# Mutating a minibinder against UPF0178 protein SY26_10020

Our target is the UPF0178 protein SY26_10020, from Rhodobacterales.

Target sequence: MTTLFIDADACPVKAEAERVAVRMGVPMVLVCNGGLRMPTHPLVRLQIVSAGPDEADKWIADSCGPGDVVVTGDLPLADRCIKAGAAVLTHAGEVLDVRNIGPRLATRDLMADIRAADPFHKGGGAGFGKADRARFLQSLDRLLTAARRAG

Starting minibinder: PSLSPEEARELLDLMKKAFGEDVLEDLDEALEKKGASDVKEALKIVAKEKGNMEGYEQIIKKLEELQ

The predicted pose of the binder on its target:
């Protein structure tokens, strides 16, 4: 049994994920602390968590397991989900696993230190466009297909 | 381990000198979209794109000194 978990507060591809999950018959859980409209499809539900830092992260990490897929850009959450046996996919379409999560966490910390030294640092990243969404859709399709076959 | 502010500034200055003012955005793209699994791989990708492998070697040497 495969469930798709989405950390909805920071996910730019919720609609794309819903389309794939619905097409493939995969239950999807949007985890947020509020502020989202109720989903209209029976396979898609909201999980409301308490306000506070990391509450969505805690819920997802405690709820996911083998056969599940998690969409997150939060590397510490990804690490916990991988340890719980779930497959993890970023919003940019990168699959995270036991081999790459450690180096990615170390890199995130190093980049944060370097950014803090940049007096001209601009907030916000590059835009998230059609090409990024297409790449994510391809990766999600492959990951959900693989999870269903194993499970 | 974390870098001191001084160490981070030195490294950033080397990176900008080698690869330009947008180097941090280029590294993010390599990490997010080009298959780099750590900063060394991301730097190598950027160095190949910019045609400056000497800059890459200098930055890697500095990173190893800071560990």
């Amino acid at each position: 049994m495969t469930t798709l978990f989405i950390d909805a507060d920071a996910c730019p591809v919720k609609a794309e994920a819903e389309r794939v999950a619905v097409r493939m018959g995969v239950p999807m859980v949007l985890v947020c602390n509020g502020g989202l409209r109720m989903p209209t499809h029976p396979l898609v539900r909201l999980q409301i968590v308490s306000a506070g830092p990391d509450e969505a992260d805690k819920w997802i990490a405690d709820s996911c397991g083998p056969g599940d897929v998690v969409v997150t850009g939060d590397l510490p959450l990804a690490d916990r989900c991988i340890k719980a046996g779930a497959a993890v996919l970023t919003h940019a379409g990168e699959v995270l696993d036991v081999r790459n999560i450690g180096p990615r966490l170390a890199t995130r910390d190093l980049m944060a230190d370097i950014r803090a030294a940049d007096p001209f640092h601009k907030g916000g990243g590059a835009g998230f466009g059609k090409a990024d969404r297409a790449r994510f859709l391809q990766s999600l399709d492959r990951l959900l297909t693989a999870a269903r076959r194993a499970g | 381990p974390s870098l001191s502010p001084e160490e981070a500034r030195e490294l950033l200055d080397l990176m900008k000198k080698a690869f330009g003012e947008d180097v941090l955005e280029d590294l993010d793209e390599a990490l997010e979209k080009k298959g780099a699994s750590d900063v060394k791989e991301a730097l190598k990708i950027v160095a190949k794109e910019k045609g400056n492998m000497e800059g890459y070697e200098q930055i890697i040497k500095k990173l190893e000194e800071l560990q």

Every structure and outcome we discuss is a computer's prediction about the interface, and none is a laboratory measurement.

## 1. S2A/L3F

We begin with S2A/L3F, which is predicted to be tolerated, scoring about level with the starting binder. Both positions lie in the binder's N-terminal loop. L3 rests against target L110 and D113 and hydrogen bonds to D113 through its backbone. F3 keeps only the L110 contact, while the backbone of A2 takes over the bond.

Further away, binder D22 pairs with target K122 and binder L24 reaches target M111, but binder L12 leaves target A117 and binder K33 nears the like charge of target R135. Gains and losses seem to cancel, and the starting binder remains the parent sequence.

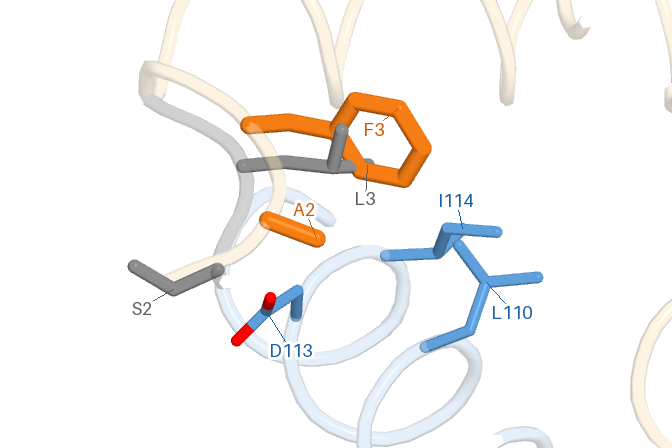
S2A/L3F beside target L110, D113 and I114, with old side chains in gray, new ones in orange and target residues in blue. Only one of the repeated predictions is pictured each time, with dashes for its possible hydrogen bonds; some don't hold up in repeat predictions, and the text doesn't count them.

## 2. E25R/D38T

With E25R/D38T, predicted affinity increases. Binder position 25, in helix 2, has no stable contact as either residue, and loop position 38 only grazes target P103 and T107 before and after. What changes is nearby: binder E29 settles against target A126, and the backbone of binder S37 hydrogen bonds to target T107.

The mutations may act indirectly, but their own contacts do not explain the gain, and we cannot divide the credit. Both go forward into the new parent sequence.

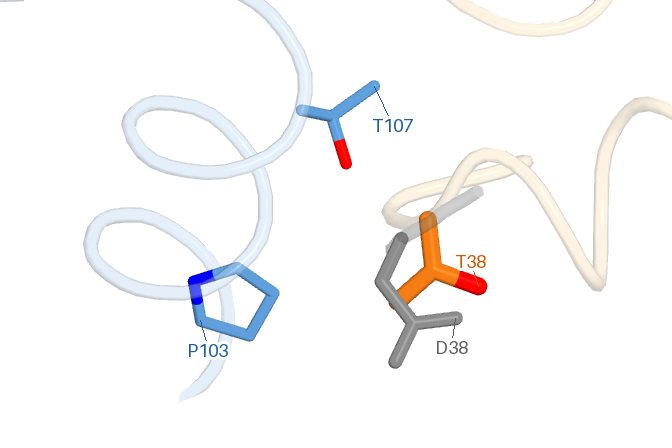
D38T with target P103 and T107.

## 3. A8L/L27Y/S37G

A8L/L27Y/S37G is a far poorer predicted binder, with no reliable bound structure to inspect. In the parent sequence, A8 of helix 1 sits just off target D113, I114 and A117, and L27 of helix 2 lies against target M111. Binder S37, in a loop, touches target R104 and bonds to T107.

Leucine might crowd the first site, tyrosine brings bulk and a hydroxyl to a greasy contact, and glycine could loosen the loop. Any of these might be responsible, and we keep none.

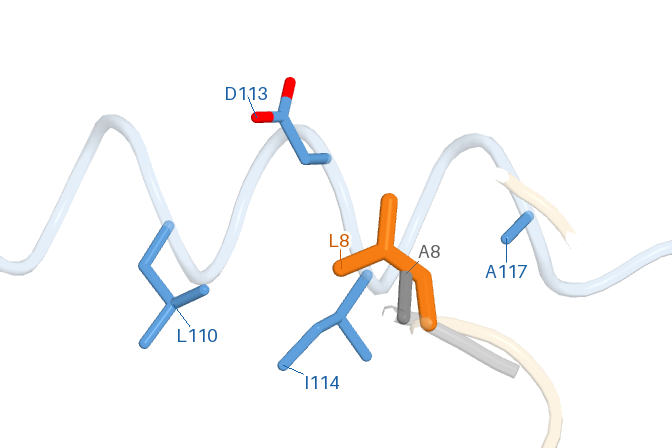
A8L with target L110, D113, I114 and A117.

## 4. K16R

K16R leaves the score essentially unchanged. Binder K16, in helix 1, forms a salt bridge with target D118, and arginine forms it too. This exposed pairing apparently accepts either positive side chain. With nothing gained, the parent sequence keeps its lysine.

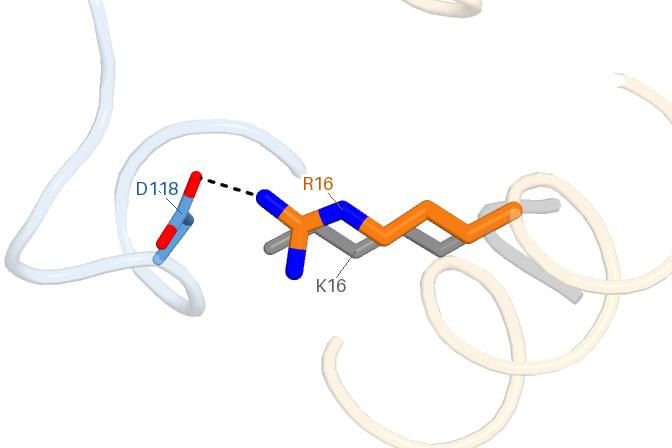
K16R with target D118.

## 5. A8M/E32H

A8M/E32H is predicted to be severely damaging, and the binder can no longer be placed with confidence. Methionine puts a long side chain where binder A8 only skims target D113, I114 and A117. Histidine replaces the helix 2 glutamate that leans on target A126.

This is the second collapse involving a bigger residue at position 8. We may suspect a lack of room, although each case includes other mutations.

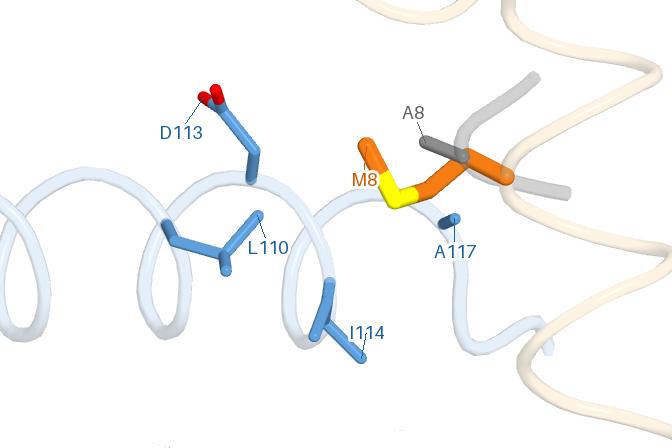
A8M with target L110, D113, I114 and A117.

## 6. S2N/L3F/T38V

For S2N/L3F/T38V, predicted affinity decreases sharply, and no trustworthy complex emerges. In the parent sequence, binder L3 holds the N-terminal loop against target L110 and D113, whereas S2 and T38 hardly meet the target.

Remember that L3F was tolerated alongside S2A in the starting binder, so the ring need not be the culprit. Valine is about the size of threonine but lacks its hydroxyl, which could matter in a loop. The contacts cannot settle the cause.

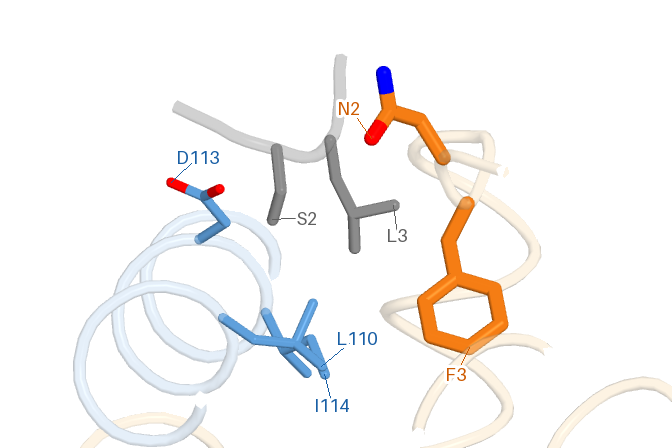
S2N/L3F laid onto the parent sequence's pose, with target L110, D113 and I114.

## 7. E29R

The single mutant E29R is inferior by the score. Binder E29, in helix 2, lies against A126 in the target's glycine-rich loop, while arginine finds no lasting partner. Binder L31 picks up target M111, but that does not rescue the result.

The charge reversal may be unwelcome here. The lost contact is a small one and is at most a partial explanation, and we stay with glutamate.

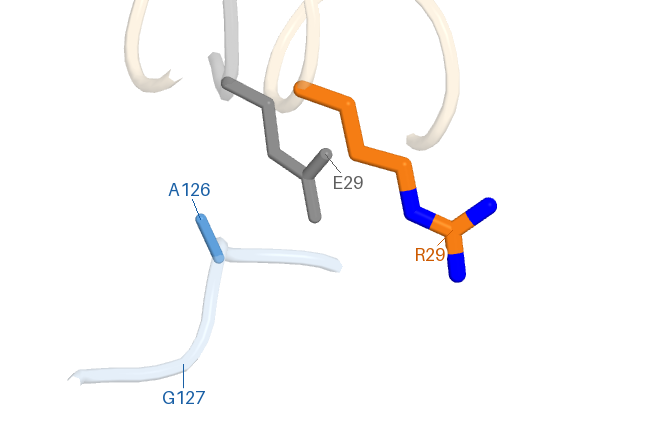
E29R with target A126 and G127.

## 8. L31F/A36M/L63Q

L31F/A36M/L63Q is a poorer predicted binder than the parent sequence. Binder L31, in helix 2, touches target T107 and makes a backbone hydrogen bond to R104. Phenylalanine keeps T107 and adds M111, but the bond disappears. Binder positions 36 and 63 stay at the fringe, near target E94 and R104 and near target L110, respectively.

Binder L11 also comes off target I114, and binder E29 off target A126. The ring might shift how the binder sits, or glutamine might disturb helix 4; this mutant cannot tell us which.

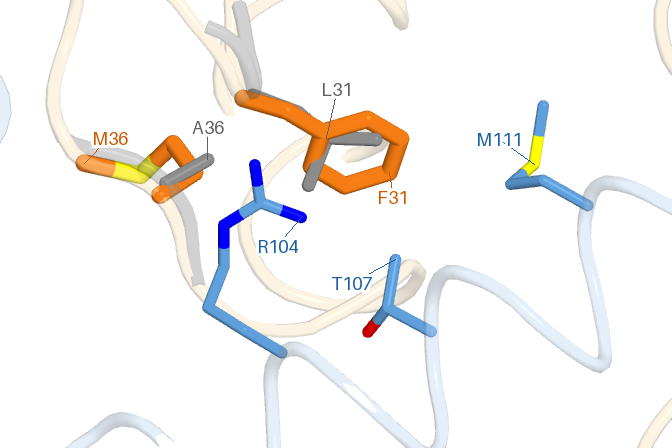
L31F and A36M with target R104, T107 and M111.

## 9. L11G/L24F/L63A

L11G/L24F/L63A is far inferior by the score and yields no dependable binding pose. In the parent sequence, binder L11 and L24 meet target I114 from helices 1 and 2, and L24 also touches target R115 and H121. Binder L63 only brushes target L110.

Glycine removes a hydrophobic contact and tends to destabilize helices, phenylalanine needs more room, and alanine may leave a cavity. All three are plausible costs, and none is isolated.

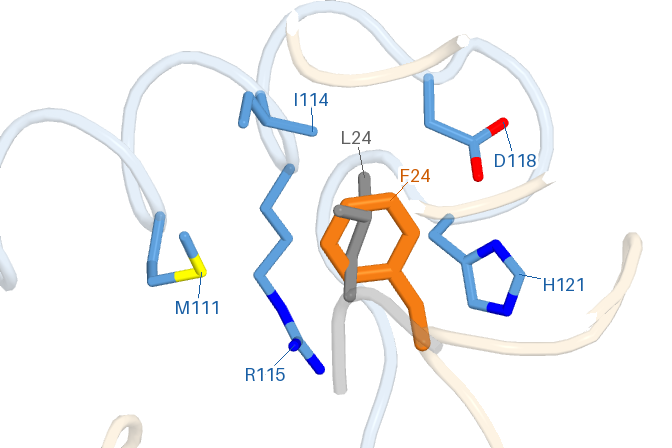
L24F with target M111, I114, R115, D118 and H121.

## 10. L63I

L63I is predicted to be damaging. Binder L63, in helix 4, only just reaches target L110, and isoleucine loses even that. So faint a contact hardly explains the drop. Isoleucine branches closer to the backbone, so it may fit the binder's own helical packing less well. Leucine stays.

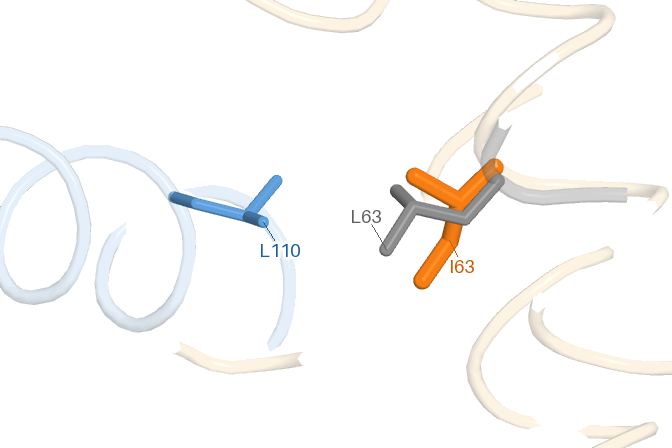
L63I with target L110.

## 11. L27W

Predicted affinity decreases with L27W. Binder L27 lies against target M111, and tryptophan extends that contact to I114. Binder T38 gains target P103 and the backbone of binder V39 bonds to target T107, while binder K33 leaves target A126.

Notice that the interface looks richer, yet the mutant fares worse. The contacts do not show why. A large aromatic ring may be hard to accommodate here, which would also fit the earlier mutant containing L27Y.

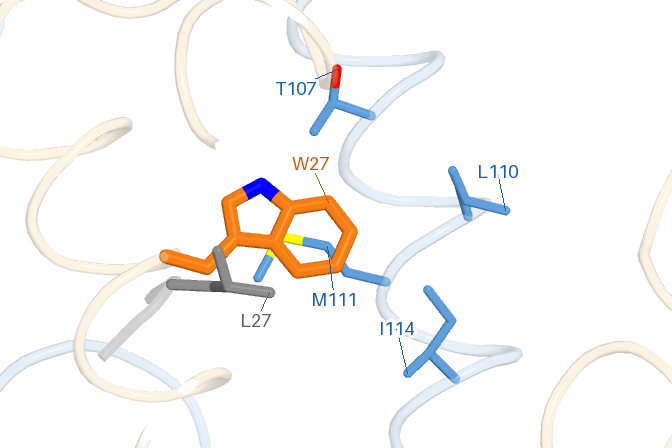
L27W with target T107, L110, M111 and I114.

## 12. A8V/E29Q

A8V/E29Q is a much poorer predicted binder, and this time we have a structure to examine. Binder V8 presses on target D113, I114 and A117, which alanine only skimmed, and binder Q29 keeps the contact with target A126. Meanwhile, binder L3 loses both its packing on target L110 and its backbone bond to D113.

A reasonable inference is that extra bulk at position 8 displaces the N-terminal loop. That agrees with the leucine and methionine mutants, although E29Q may contribute here.

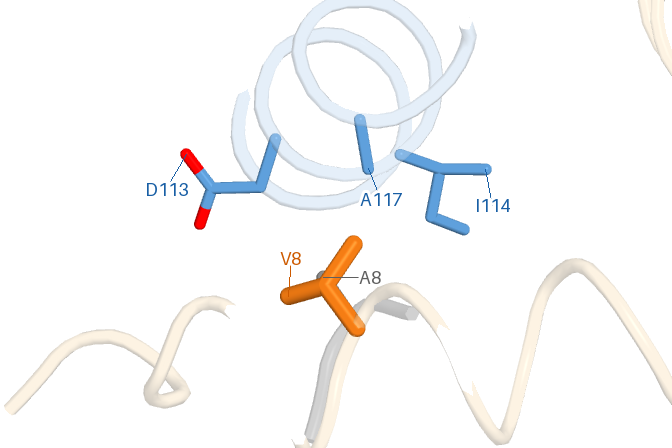
A8V with target D113, I114 and A117.

## 13. D28Y

D28Y is inferior to the parent sequence by the score. Binder D28, in helix 2, forms a salt bridge with target R115. Tyrosine replaces it with a hydrogen bond and lies against target M111, which binder L31 now touches too.

The added hydrophobic contact does not pay off. Perhaps a compact polar side chain meets R115 more comfortably than a bulky ring does, and we keep the aspartate.

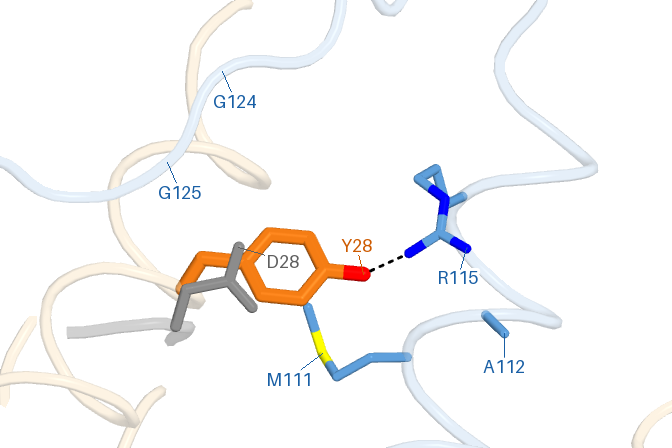
D28Y with target M111, A112, R115, G124 and G125.

## 14. V39F

V39F is predicted to be advantageous. Binder V39, in helix 3, sits against target T107, L110 and M111. Phenylalanine covers L110 and M111 and reaches on to I114, while its backbone hydrogen bonds to T107. Around it, binder L24 gains target M111, binder L63 closes onto target L110, and binder S37 bonds backbone to backbone with target R104.

Because this is a single mutation, we can give it the credit. The ring seems to fill hydrophobic space that valine left open. The parent sequence now carries E25R/D38T/V39F.

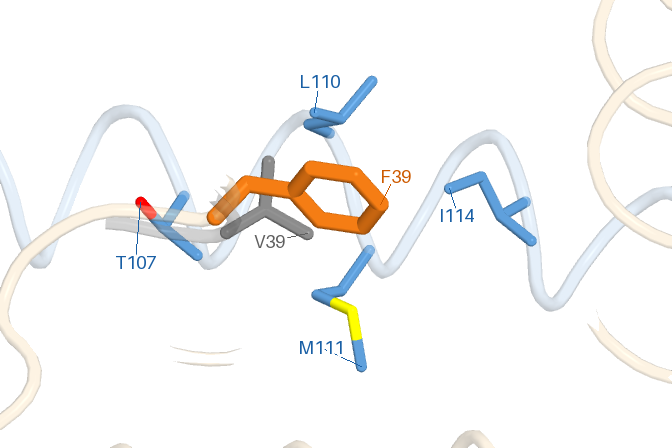
V39F with target T107, L110, M111 and I114.

## 15. L3S/L31G

L3S/L31G is predicted to be heavily damaging, leaving no convincing bound arrangement. Binder L3 lies on target L110 and binder L31 on target R104 and T107, and their backbones bond to D113 and R104, respectively.

Serine and glycine could still make backbone bonds in principle, but neither offers leucine's hydrophobic surface, and glycine may fray helix 2. We probably lose support at both places, though their shares are unknown.

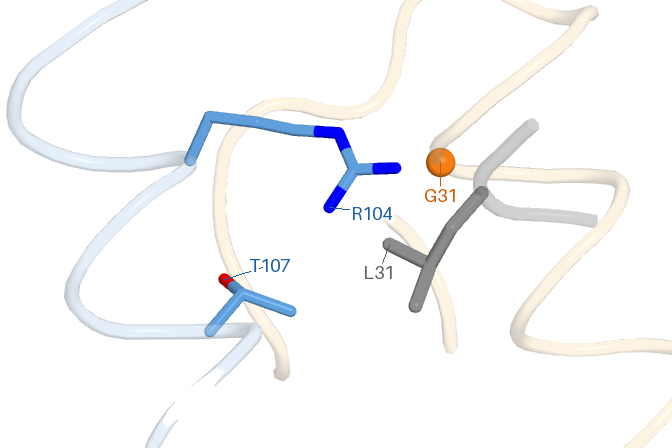
L31G with target R104 and T107.

## 16. D28R/K33L

Predicted affinity decreases steeply with D28R/K33L. Binder R28 gives up the salt bridge to target R115, a residue it would be expected to repel, and merely grazes target G125 to G127. Binder K33, in helix 2, had a salt bridge to target D132, a hydrogen bond to the G127 backbone, and packing on A126, D132 and R135. Leucine retains only R135.

Binder E29 also leaves target A126, and binder S37 loses its bonds to target R104 and T107. Removing both charge pairs together probably unseats this side of the binder.

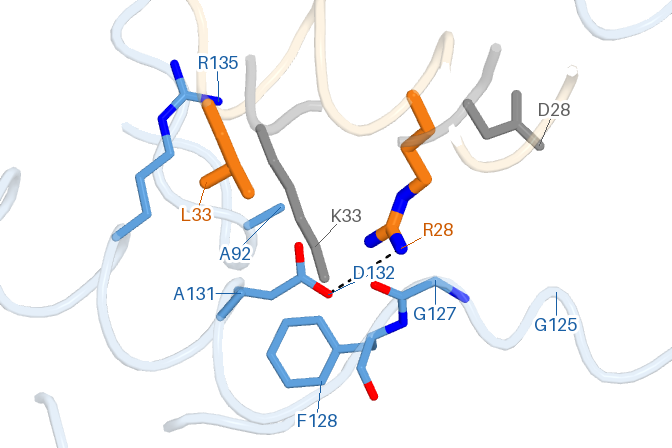
D28R/K33L with target A92, G125, G127, F128, A131, D132 and R135.

## 17. R25D/D28Q/K33R

R25D/D28Q/K33R is superior by the score. Binder R25 scarcely met target G125, but aspartate hydrogen bonds to target H121 and the G124 backbone and nestles against G123 and G125. Binder Q28 holds target R115 through a hydrogen bond in place of the salt bridge. Binder R33 keeps the salt bridge to target D132 and packs on R135 despite their like charges, though it lets go of A126 and G127.

Binder E29 loses target A126, and binder S37 its bond to target T107. The new grip of D25 on the glycine-rich loop is an appealing explanation for the gain, but the three mutations are never separated. All are kept.

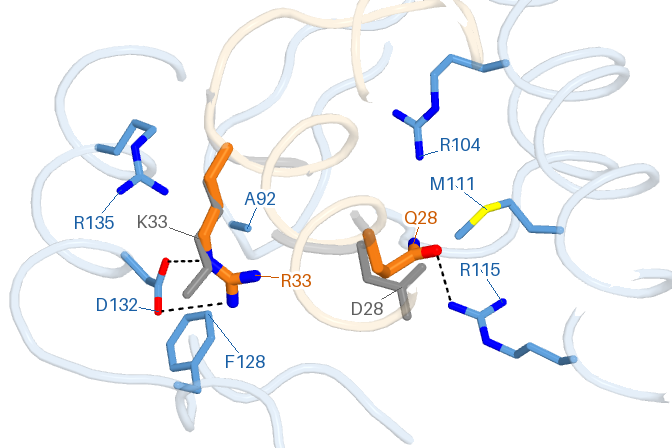
D28Q and K33R with target A92, R104, M111, R115, F128, D132 and R135.

## What this target wants from a binder

That last mutant is our best design. It differs from the start by E25D/D28Q/K33R/D38T/V39F and is a far better predicted binder, with a confidently modelled interface.

Final sequence: PSLSPEEARELLDLMKKAFGEDVLDDLQEALERKGASTFKEALKIVAKEKGNMEGYEQIIKKLEELQ

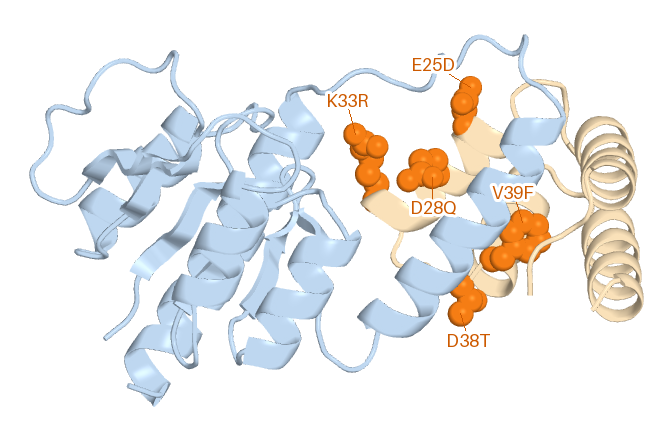
The final complex, with the target in pale blue, the binder in pale orange and the side chains that differ from the start as orange spheres.

The predictions favor a hydrophobic face laid along the target helix that carries T107, L110, M111 and I114. Binder leucines 3, 11, 12, 24, 27, 31 and 63 supply it together with M15, and phenylalanine at 39 is the one individually demonstrated improvement in the score. The backbones of binder residues 3, 31, 37 and 39 add hydrogen bonds along the same helix.

Around that face, the predictions favor matched polar partners. On the binder, that means lysine or arginine at 16 for target D118, a positive residue at 33 for target D132, and aspartate or glutamine at 28 for target R115. The best design also has aspartate at 25, engaging target H121 and the glycine-rich loop.

They disfavor tryptophan at binder position 27, tyrosine at 28, arginine at 29 and isoleucine at 63. Combined mutants give less direct warnings against enlarging A8, trimming away the interface leucines, or breaking the pairings at 28 and 33 together. Extra bulk helps the prediction where there seems to be room, as at 39, but elsewhere added contacts often come with a poorer predicted binder.